# Designing a minibinder for a single-stranded DNA-binding protein

The target is single-stranded DNA-binding protein from Staphylococcaceae.

Target sequence: MLNKIVIVGRLTKDAQIFEKEDRKIATFCVATHRNYKDENGEIVCDYLFCKAFGKLASNIEKYTNQGTLVGITGQMRSRKYDKDGQTHFVTELYVSLIYI

Starting binder: SEYALNELLEWSDDILFFAKDIGDVELTRKIEAFMAELERLKASGIEPSDQKVDELYQTFVNLFDELEPQLIEWEAAENQ

Predicted structure:
């Protein structure tokens, strides 16, 4: 089975970094634009929530901020949770490689 | 594959650190058990099936899902 995503986009804001000593975990959102504009002339964006671990998280903290253009490869993973008696799905990008 | 097992071990080592620091004993034990399984598969020399690799990534995702809300609360406390 194949689960591989490749995107180019910009961070919507600085990554959230969970950090202690030399250990870091990064969570962030990447906006990737589509190749067309909507009815109001605005570029349409998709927003991808990303998780990064290990050395990659450190590189994200060190070399990116809001608006930084990145190339990303990784996997899309979903999980479900129950809230108020309803089942919800969340799908997020788990980053393997980043180009800054 | 060897790449996947090494990647998951690297990711798991970092979330293990945070689970221990937060003091979640049960989650720590789950992550340790997962890492032990990854090491066993790596040492076996047998290439895991594509399905097995997929299950291993999903297991990691579920472990991080347990950790992440605690990590958010932990960071809020640390930024006093």
């Amino acid at each position: 089975m194949l689960n591989k995503i490749v995107i180019v986009g910009r961070l919507t804001k600085d990554a959230q970094i969970f950090e202690k000593e030399d250990r870091k975990i990064a969570t962030f959102c990447v906006a990737t634009h589509r190749n067309y504009k909507d009815e109001n002339g605005e570029i349409v964006c998709d927003y991808l929530f990303c998780k990064a671990f290990g050395k990659l998280a450190s590189n994200i903290e060190k070399y990116t901020n809001q608006g930084t253009l990145v190339g990303i490869t990784g996997q899309m993973r979903s999980r479900k949770y129950d809230k108020d008696g309803q089942t919800h799905f969340v799908t997020e990008l788990y980053v393997s490689l980043i180009y800054i | 594959s060897e790449y996947a097992l090494n990647e998951l071990l690297e990711w798991s080592d970092d979330i293990l650190f945070f689970a221990k620091d937060i003091g979640d004993v049960e989650l720590t034990r789950k992550i340790e058990a997962f890492m032990a399984e990854l090491e066993r598969l790596k040492a076996s020399g047998i290439e895991p099936s594509d399905q097995k690799v997929d299950e291993l990534y999903q297991t990691f995702v579920n472990l991080f899902d347990e950790l992440e809300p605690q990590l958010i609360e932990w960071e809020a406390a640390e930024n006093q």

All structures and binding effects described here are computed rather than measured.

## 1. F60→D

Does F60→D, in the binder's third helix, weaken binding?

Prediction: Yes, severely. In the parent sequence (the best design so far), F60 rests against target F53 and Y94. With aspartate there, no reliable binding arrangement emerges, probably because a small, charged side chain is a poor partner for two aromatic rings.

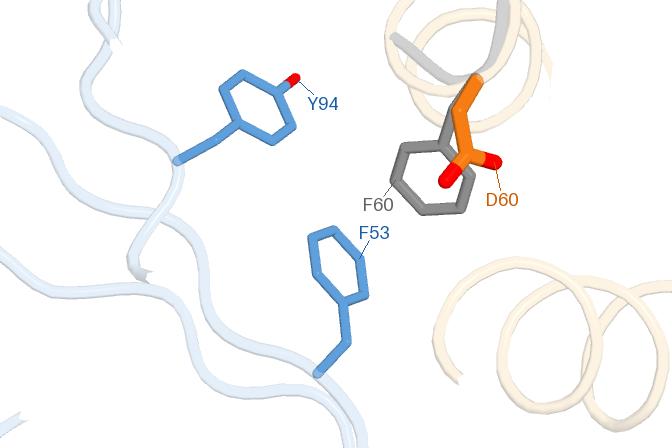
F60→D overlaid on the parent's pose, with the old side chain gray, the new one orange, and target F53 and Y94 blue. Throughout, dashed lines are the polar contacts of just the one model drawn; the text goes by what most predictions agree on, which may be fewer bonds.

## 2. D14→E and V61→M

What's the verdict on D14→E with V61→M?

Prediction: Unfavourable, with weaker binding. In helix 1, position 14 gives up its salt bridge to target R23, and its hydrogen bond moves from the target's backbone at G54 to K24. In helix 3, methionine keeps valine's contacts with target R77 and Y94, but binder Q58 loses its hydrogen bond to the backbone of target S78. Either mutation could be responsible.

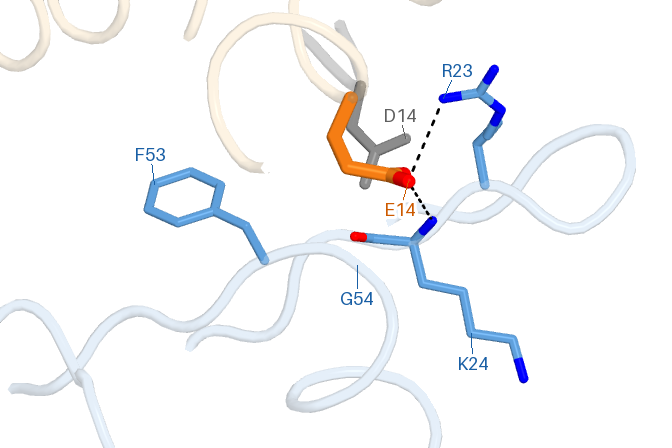
D14→E beside target R23, K24, F53 and G54.

## 3. F18→E and F64→Y

Should a candidate with F18→E and F64→Y bind worse than the parent sequence?

Prediction: Yes, far worse. Binder F18, in helix 1, lies against target F18, E19, R23 and I25, while F64, in helix 3, meets target I25, K51 and F53. The candidate has no convincing fit. Both mutations add polarity, which may be costly to bury here.

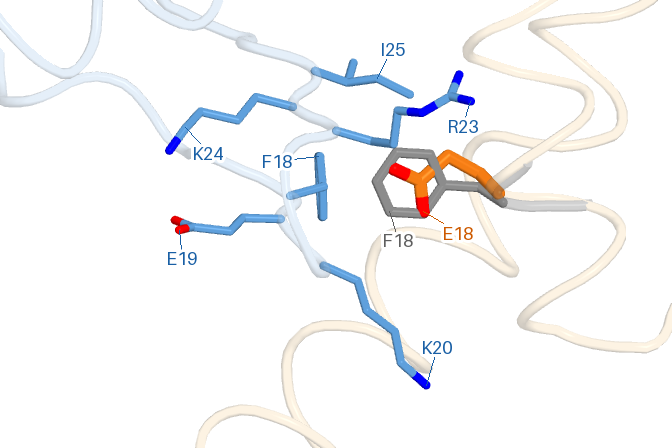
F18→E on the parent's pose, with target F18, E19, R23 and I25.

## 4. Y3→L and E7→T

Are Y3→L and E7→T a help, a hindrance, or neither?

Prediction: A major hindrance. Near the start of helix 1, Y3 only grazes target S96, while E7 hydrogen-bonds to it. The mutated binder cannot be placed reliably, a larger effect than these modest contacts explain.

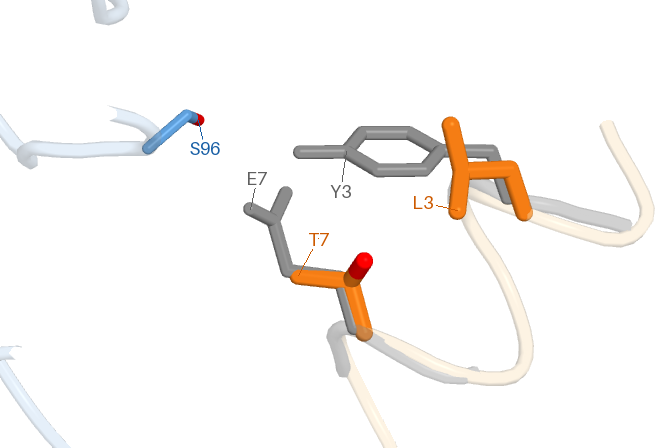
Y3→L and E7→T on the parent's pose, near target S96.

## 5. V53→I

Does V53→I weaken binding?

Prediction: No, binding looks unaffected. Neither side chain at this helix 3 position makes lasting contact with the target. A hydrogen bond from binder D13's backbone to target R23 disappears at no apparent cost. The parent sequence stays.

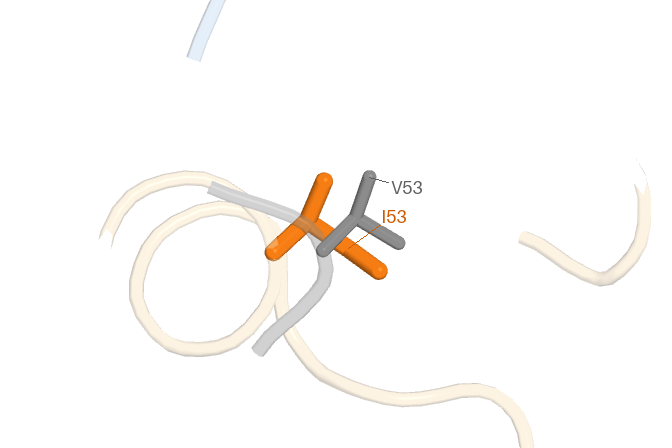
V53→I, with no target residue close enough to draw.

## 6. E7→H

What's the verdict on E7→H?

Prediction: Neutral, with binding about the same. Histidine drops the hydrogen bond to target S96 and finds no steady partner. Elsewhere, binder Q58 gains a hydrogen bond to target R77, while binder W11, D14 and Y57 lose interactions with target Y94, G54 and Q75, respectively. The S96 bond seems dispensable, but the mutation is not kept.

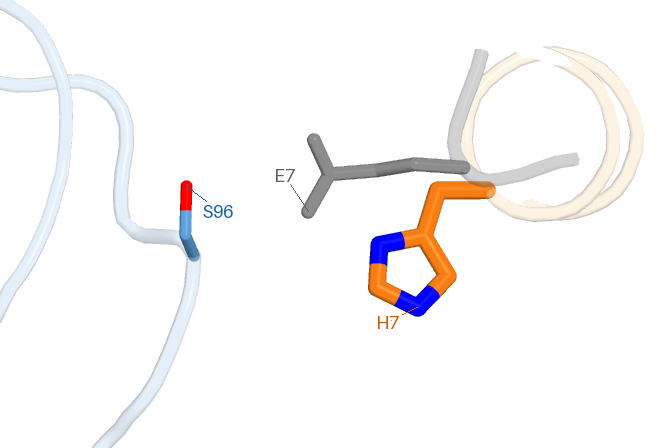
E7→H beside target S96.

## 7. E75→V

Should the E75→V candidate bind worse than the parent sequence?

Prediction: Yes, much worse. Late in helix 3, E75 hydrogen-bonds to target Q16 and leans on target F18. Valine leaves no dependable model of the complex, perhaps because it is short and its side chain cannot form hydrogen bonds.

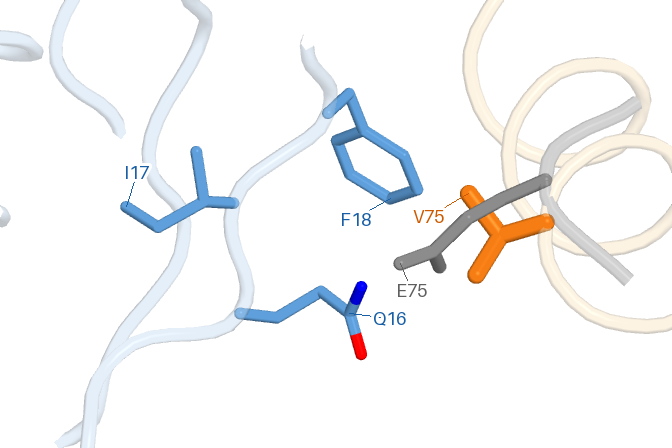
E75→V with target Q16, I17 and F18.

## 8. F18→R and D65→E

Do F18→R and D65→E help, hinder, or do neither?

Prediction: They hinder, greatly. Arginine puts a charge where the binder's ring meets target F18 and I25. Glutamate lengthens a helix 3 side chain that already forms a salt bridge with target R79. No clear binding mode results. Losing the ring is a plausible cause, though the two mutations are not separated.

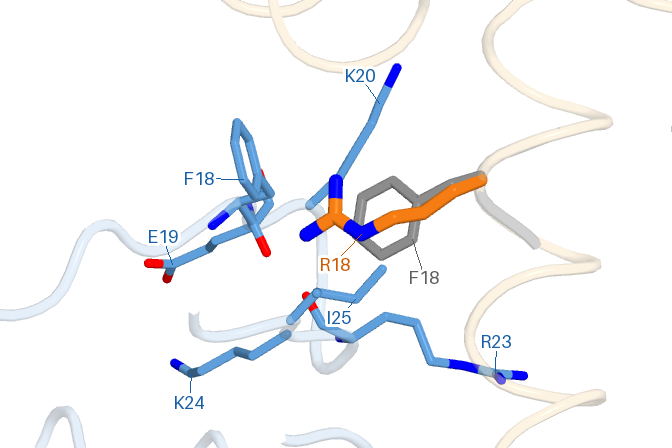
F18→R on the parent's pose, with target F18, E19, R23 and I25.

## 9. D14→N and D54→Y

Do D14→N and D54→Y weaken binding?

Prediction: Yes, drastically. Binder D14 forms a salt bridge with target R23, and D54, in helix 3, forms another with target R77. This candidate removes both charges and finds no trustworthy placement. The lost attraction, tyrosine's bulk or both may be to blame.

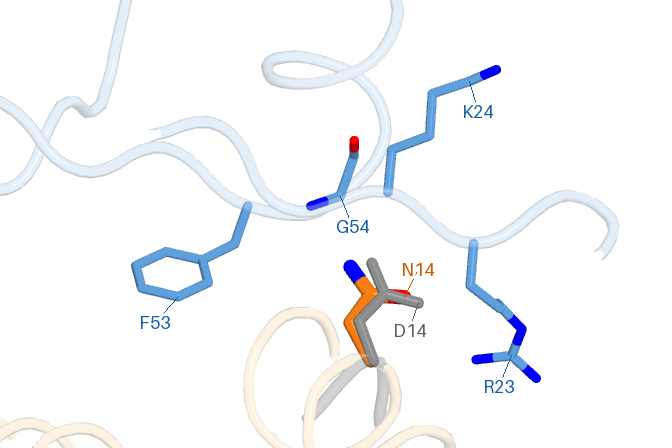
D14→N on the parent's pose, with target R23, K24, F53 and G54.

## 10. Y3→W and F18→Q

What's the verdict on Y3→W with F18→Q?

Prediction: Unfavourable, as binding weakens. Position 3 swaps a glancing contact with target S96 for one with Q75. Glutamine still touches target I25 and hydrogen-bonds to the backbone of target F18, but lacks the ring's broader packing. Target R23 also loses its backbone hydrogen bond from binder D13 and its salt bridge with D14. Together, these losses may outweigh the new bond.

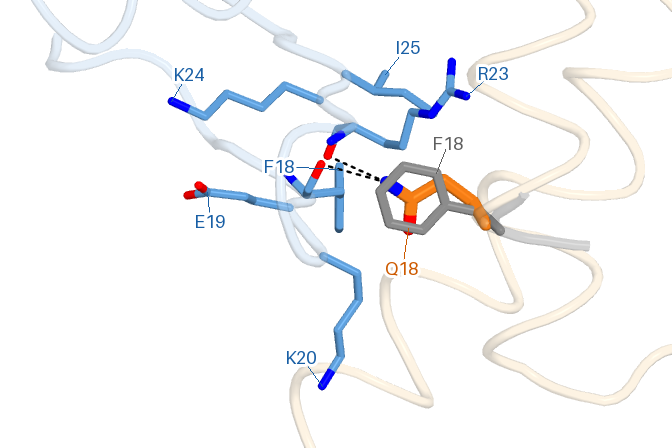
F18→Q among target F18, E19, R23 and I25.

## 11. D14→E and D21→Y

Should a candidate with D14→E and D21→Y bind worse than the parent sequence?

Prediction: No, it should bind better. This time E14 keeps the salt bridge to target R23 while reaching the target's K24 backbone and touching G54. Further along helix 1, tyrosine replaces D21's salt bridge to target K20 with a hydrogen bond and still lies against that lysine.

D14→E also appears in the weaker candidate 2, so the accompanying mutation seems to matter. Both mutations join the parent sequence.

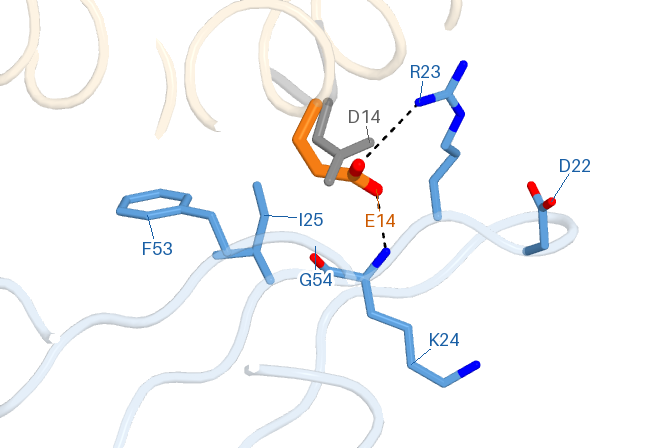
D14→E with target R23, K24, I25, F53 and G54.

## 12. F18→W and D54→N

Are F18→W and D54→N a help, a hindrance, or neither?

Prediction: A help. Tryptophan holds on to target F18, E19 and I25, and trades contact with R23 and K24 for K20. A broad aromatic ring plausibly suits this surface. N54 hydrogen-bonds to target R77 in place of a salt bridge, and binder Y57 now touches that arginine too, although E14 loses its bond to the target's K24 backbone. The credit cannot be divided, and both mutations carry forward.

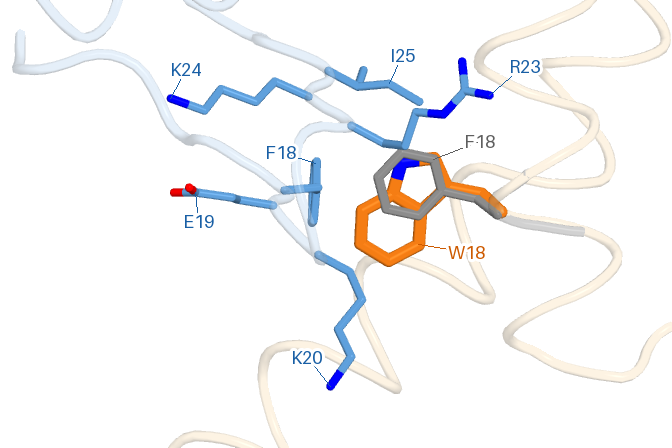
F18→W among target F18, E19, K20 and I25.

## 13. F17→I and F64→M

Do F17→I and F64→M weaken binding?

Prediction: Yes, sharply. In helix 1, F17 lies along target K20, E21 and R23, while binder F64 covers target I25, K51 and F53. Both replacements are hydrophobic, yet no credible complex emerges, suggesting that a flat ring matters at one or both sites.

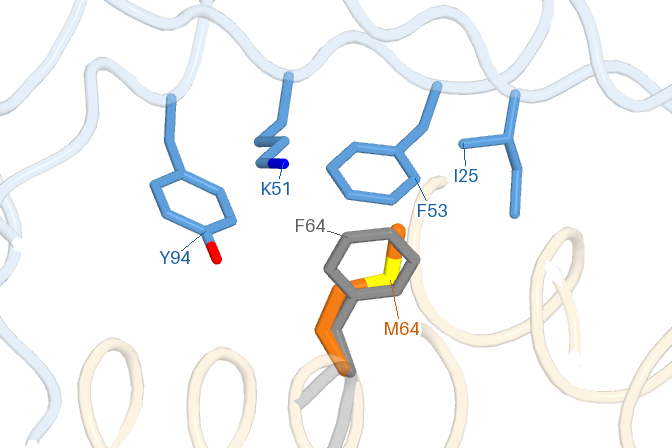
F64→M on the parent's pose, with target I25, K51, F53 and Y94.

## 14. E14→D and N54→E

What's the verdict on E14→D with N54→E?

Prediction: Unfavourable, with far weaker binding. D14 keeps the salt bridge to target R23, but exchanges packing against target F53 and G54 for a hydrogen bond to the G54 backbone. E54 replaces asparagine's hydrogen bonding to target R77 with a salt bridge. These reasonable-looking contacts do not explain so large a drop.

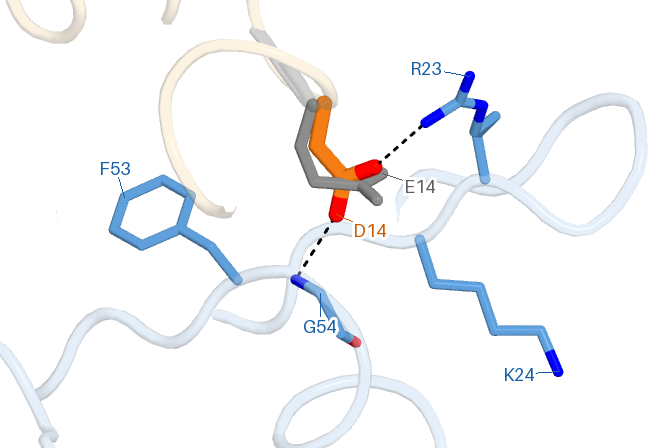
E14→D beside target R23, K24, F53 and G54.

## 15. L71→F

Should the L71→F candidate bind worse than the parent sequence?

Prediction: Yes, by a wide margin. Leucine, in helix 3, touches target F18, and phenylalanine reaches both F18 and I25. The contacts alone do not account for the loss, though the larger, stiffer side chain may crowd this patch.

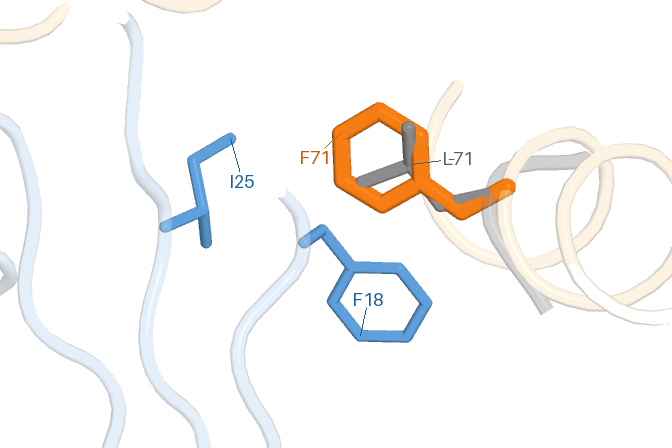
L71→F with target F18 and I25.

## 16. F17→W and V61→E

Do F17→W and V61→E help, hinder, or do neither?

Prediction: They hinder, badly. W17 retains target K20 and R23 but loses E21. Like valine, E61 sits against target R77 and Y94, and it adds a salt bridge to R77, but it also brings negative charge near target E92. Repulsion or charge burial may outweigh that bridge and the extra contacts binder E14 picks up, though tryptophan could share the blame.

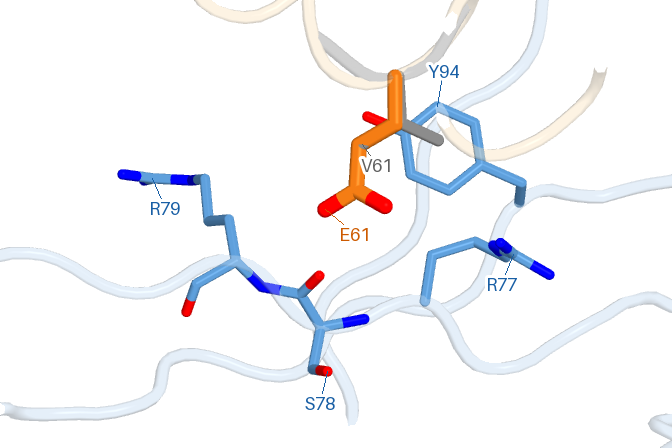
V61→E with target R77, S78, R79 and Y94.

## 17. I15→V and Q51→L

Do I15→V and Q51→L weaken binding?

Prediction: No, binding looks much the same. In helix 1, valine preserves isoleucine's contact with target F53. In helix 3, position 51 goes from having no steady partner to just brushing target M1. Neither mutation is kept.

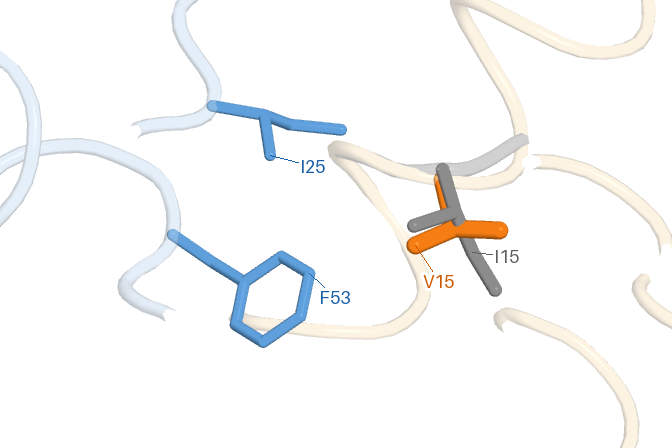
I15→V beside target I25 and F53.

## 18. I15→Y and F64→W

What's the verdict on I15→Y with F64→W?

Prediction: Strongly unfavourable. Binder I15 and F64 both press against target F53, and enlarging them together leaves no well-defined complex. There may be too little room around that ring.

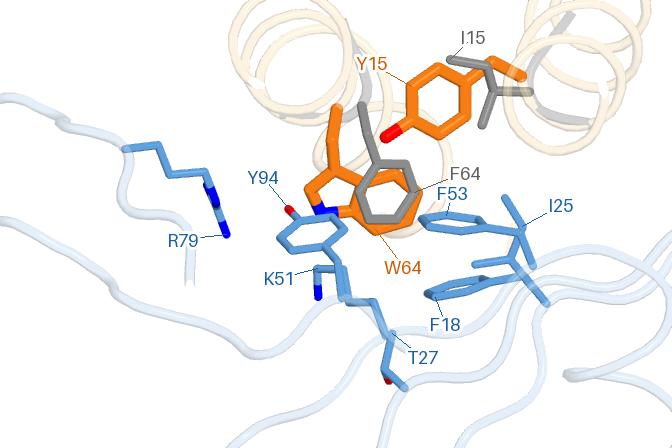
I15→Y and F64→W with target I25, K51, F53 and Y94.

## 19. E75→K

Should the E75→K candidate bind worse than the parent sequence?

Prediction: No, it should bind better. Lysine keeps the contact with target F18, rests against Q16 instead of hydrogen-bonding to it, and gains a hydrogen bond to the backbone of target I17. Since glutamate and lysine both outperform valine, length and a polar tip seem more important than negative charge. The mutation is kept.

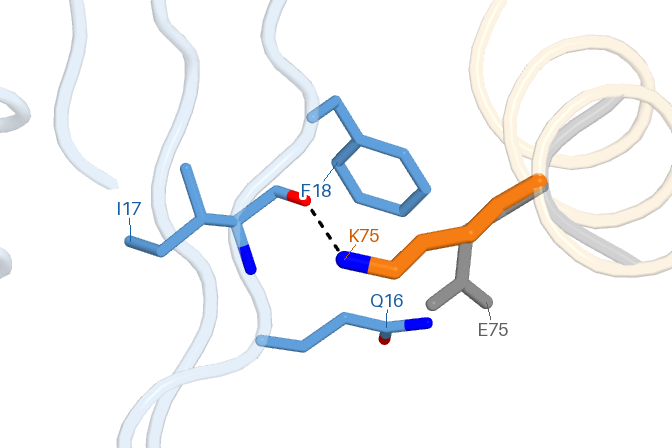
E75→K with target Q16, I17 and F18.

## What this target wants from a binder

The best design is candidate 19, which carries D14→E, F18→W, D21→Y, D54→N and E75→K and is predicted to bind far better than the start.

Final sequence: SEYALNELLEWSDEILFWAKYIGDVELTRKIEAFMAELERLKASGIEPSDQKVNELYQTFVNLFDELEPQLIEWKAAENQ

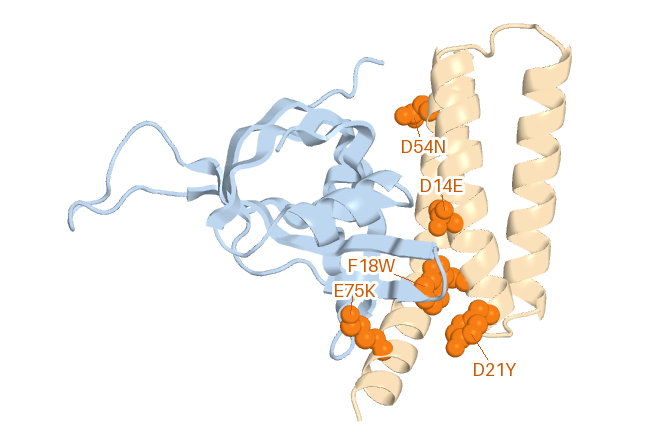
The final complex, with the target pale blue, the binder pale orange and side chains that differ from the start as orange spheres.

The predictions favor a closely fitted hydrophobic centre on helices 1 and 3, where binder W11, I15, F60, V61 and F64 cover the patch around target F53 and Y94. They support keeping phenylalanine at 60 and 64 and compact, branched side chains at 15 and 61, though much of that evidence comes from paired mutations.

Along the target's stretch from Q16 to I25, they favor aromatic binder residues F17, W18 and Y21, leucine at 71, and a long hydrogen-bond donor such as lysine at 75. The target's charged residues get polar partners: binder D13 and E14 for R23, N54 for R77, D65 for R79, and E68 for K51.

The predictions argue against aspartate at binder position 60, valine at 75 and phenylalanine at 71 and, less directly, against polar replacements for the ring at 18 or extra bulk around target F53. An added contact or salt bridge does not guarantee better predicted binding, as the side chain also appears to need the size and shape that its site allows.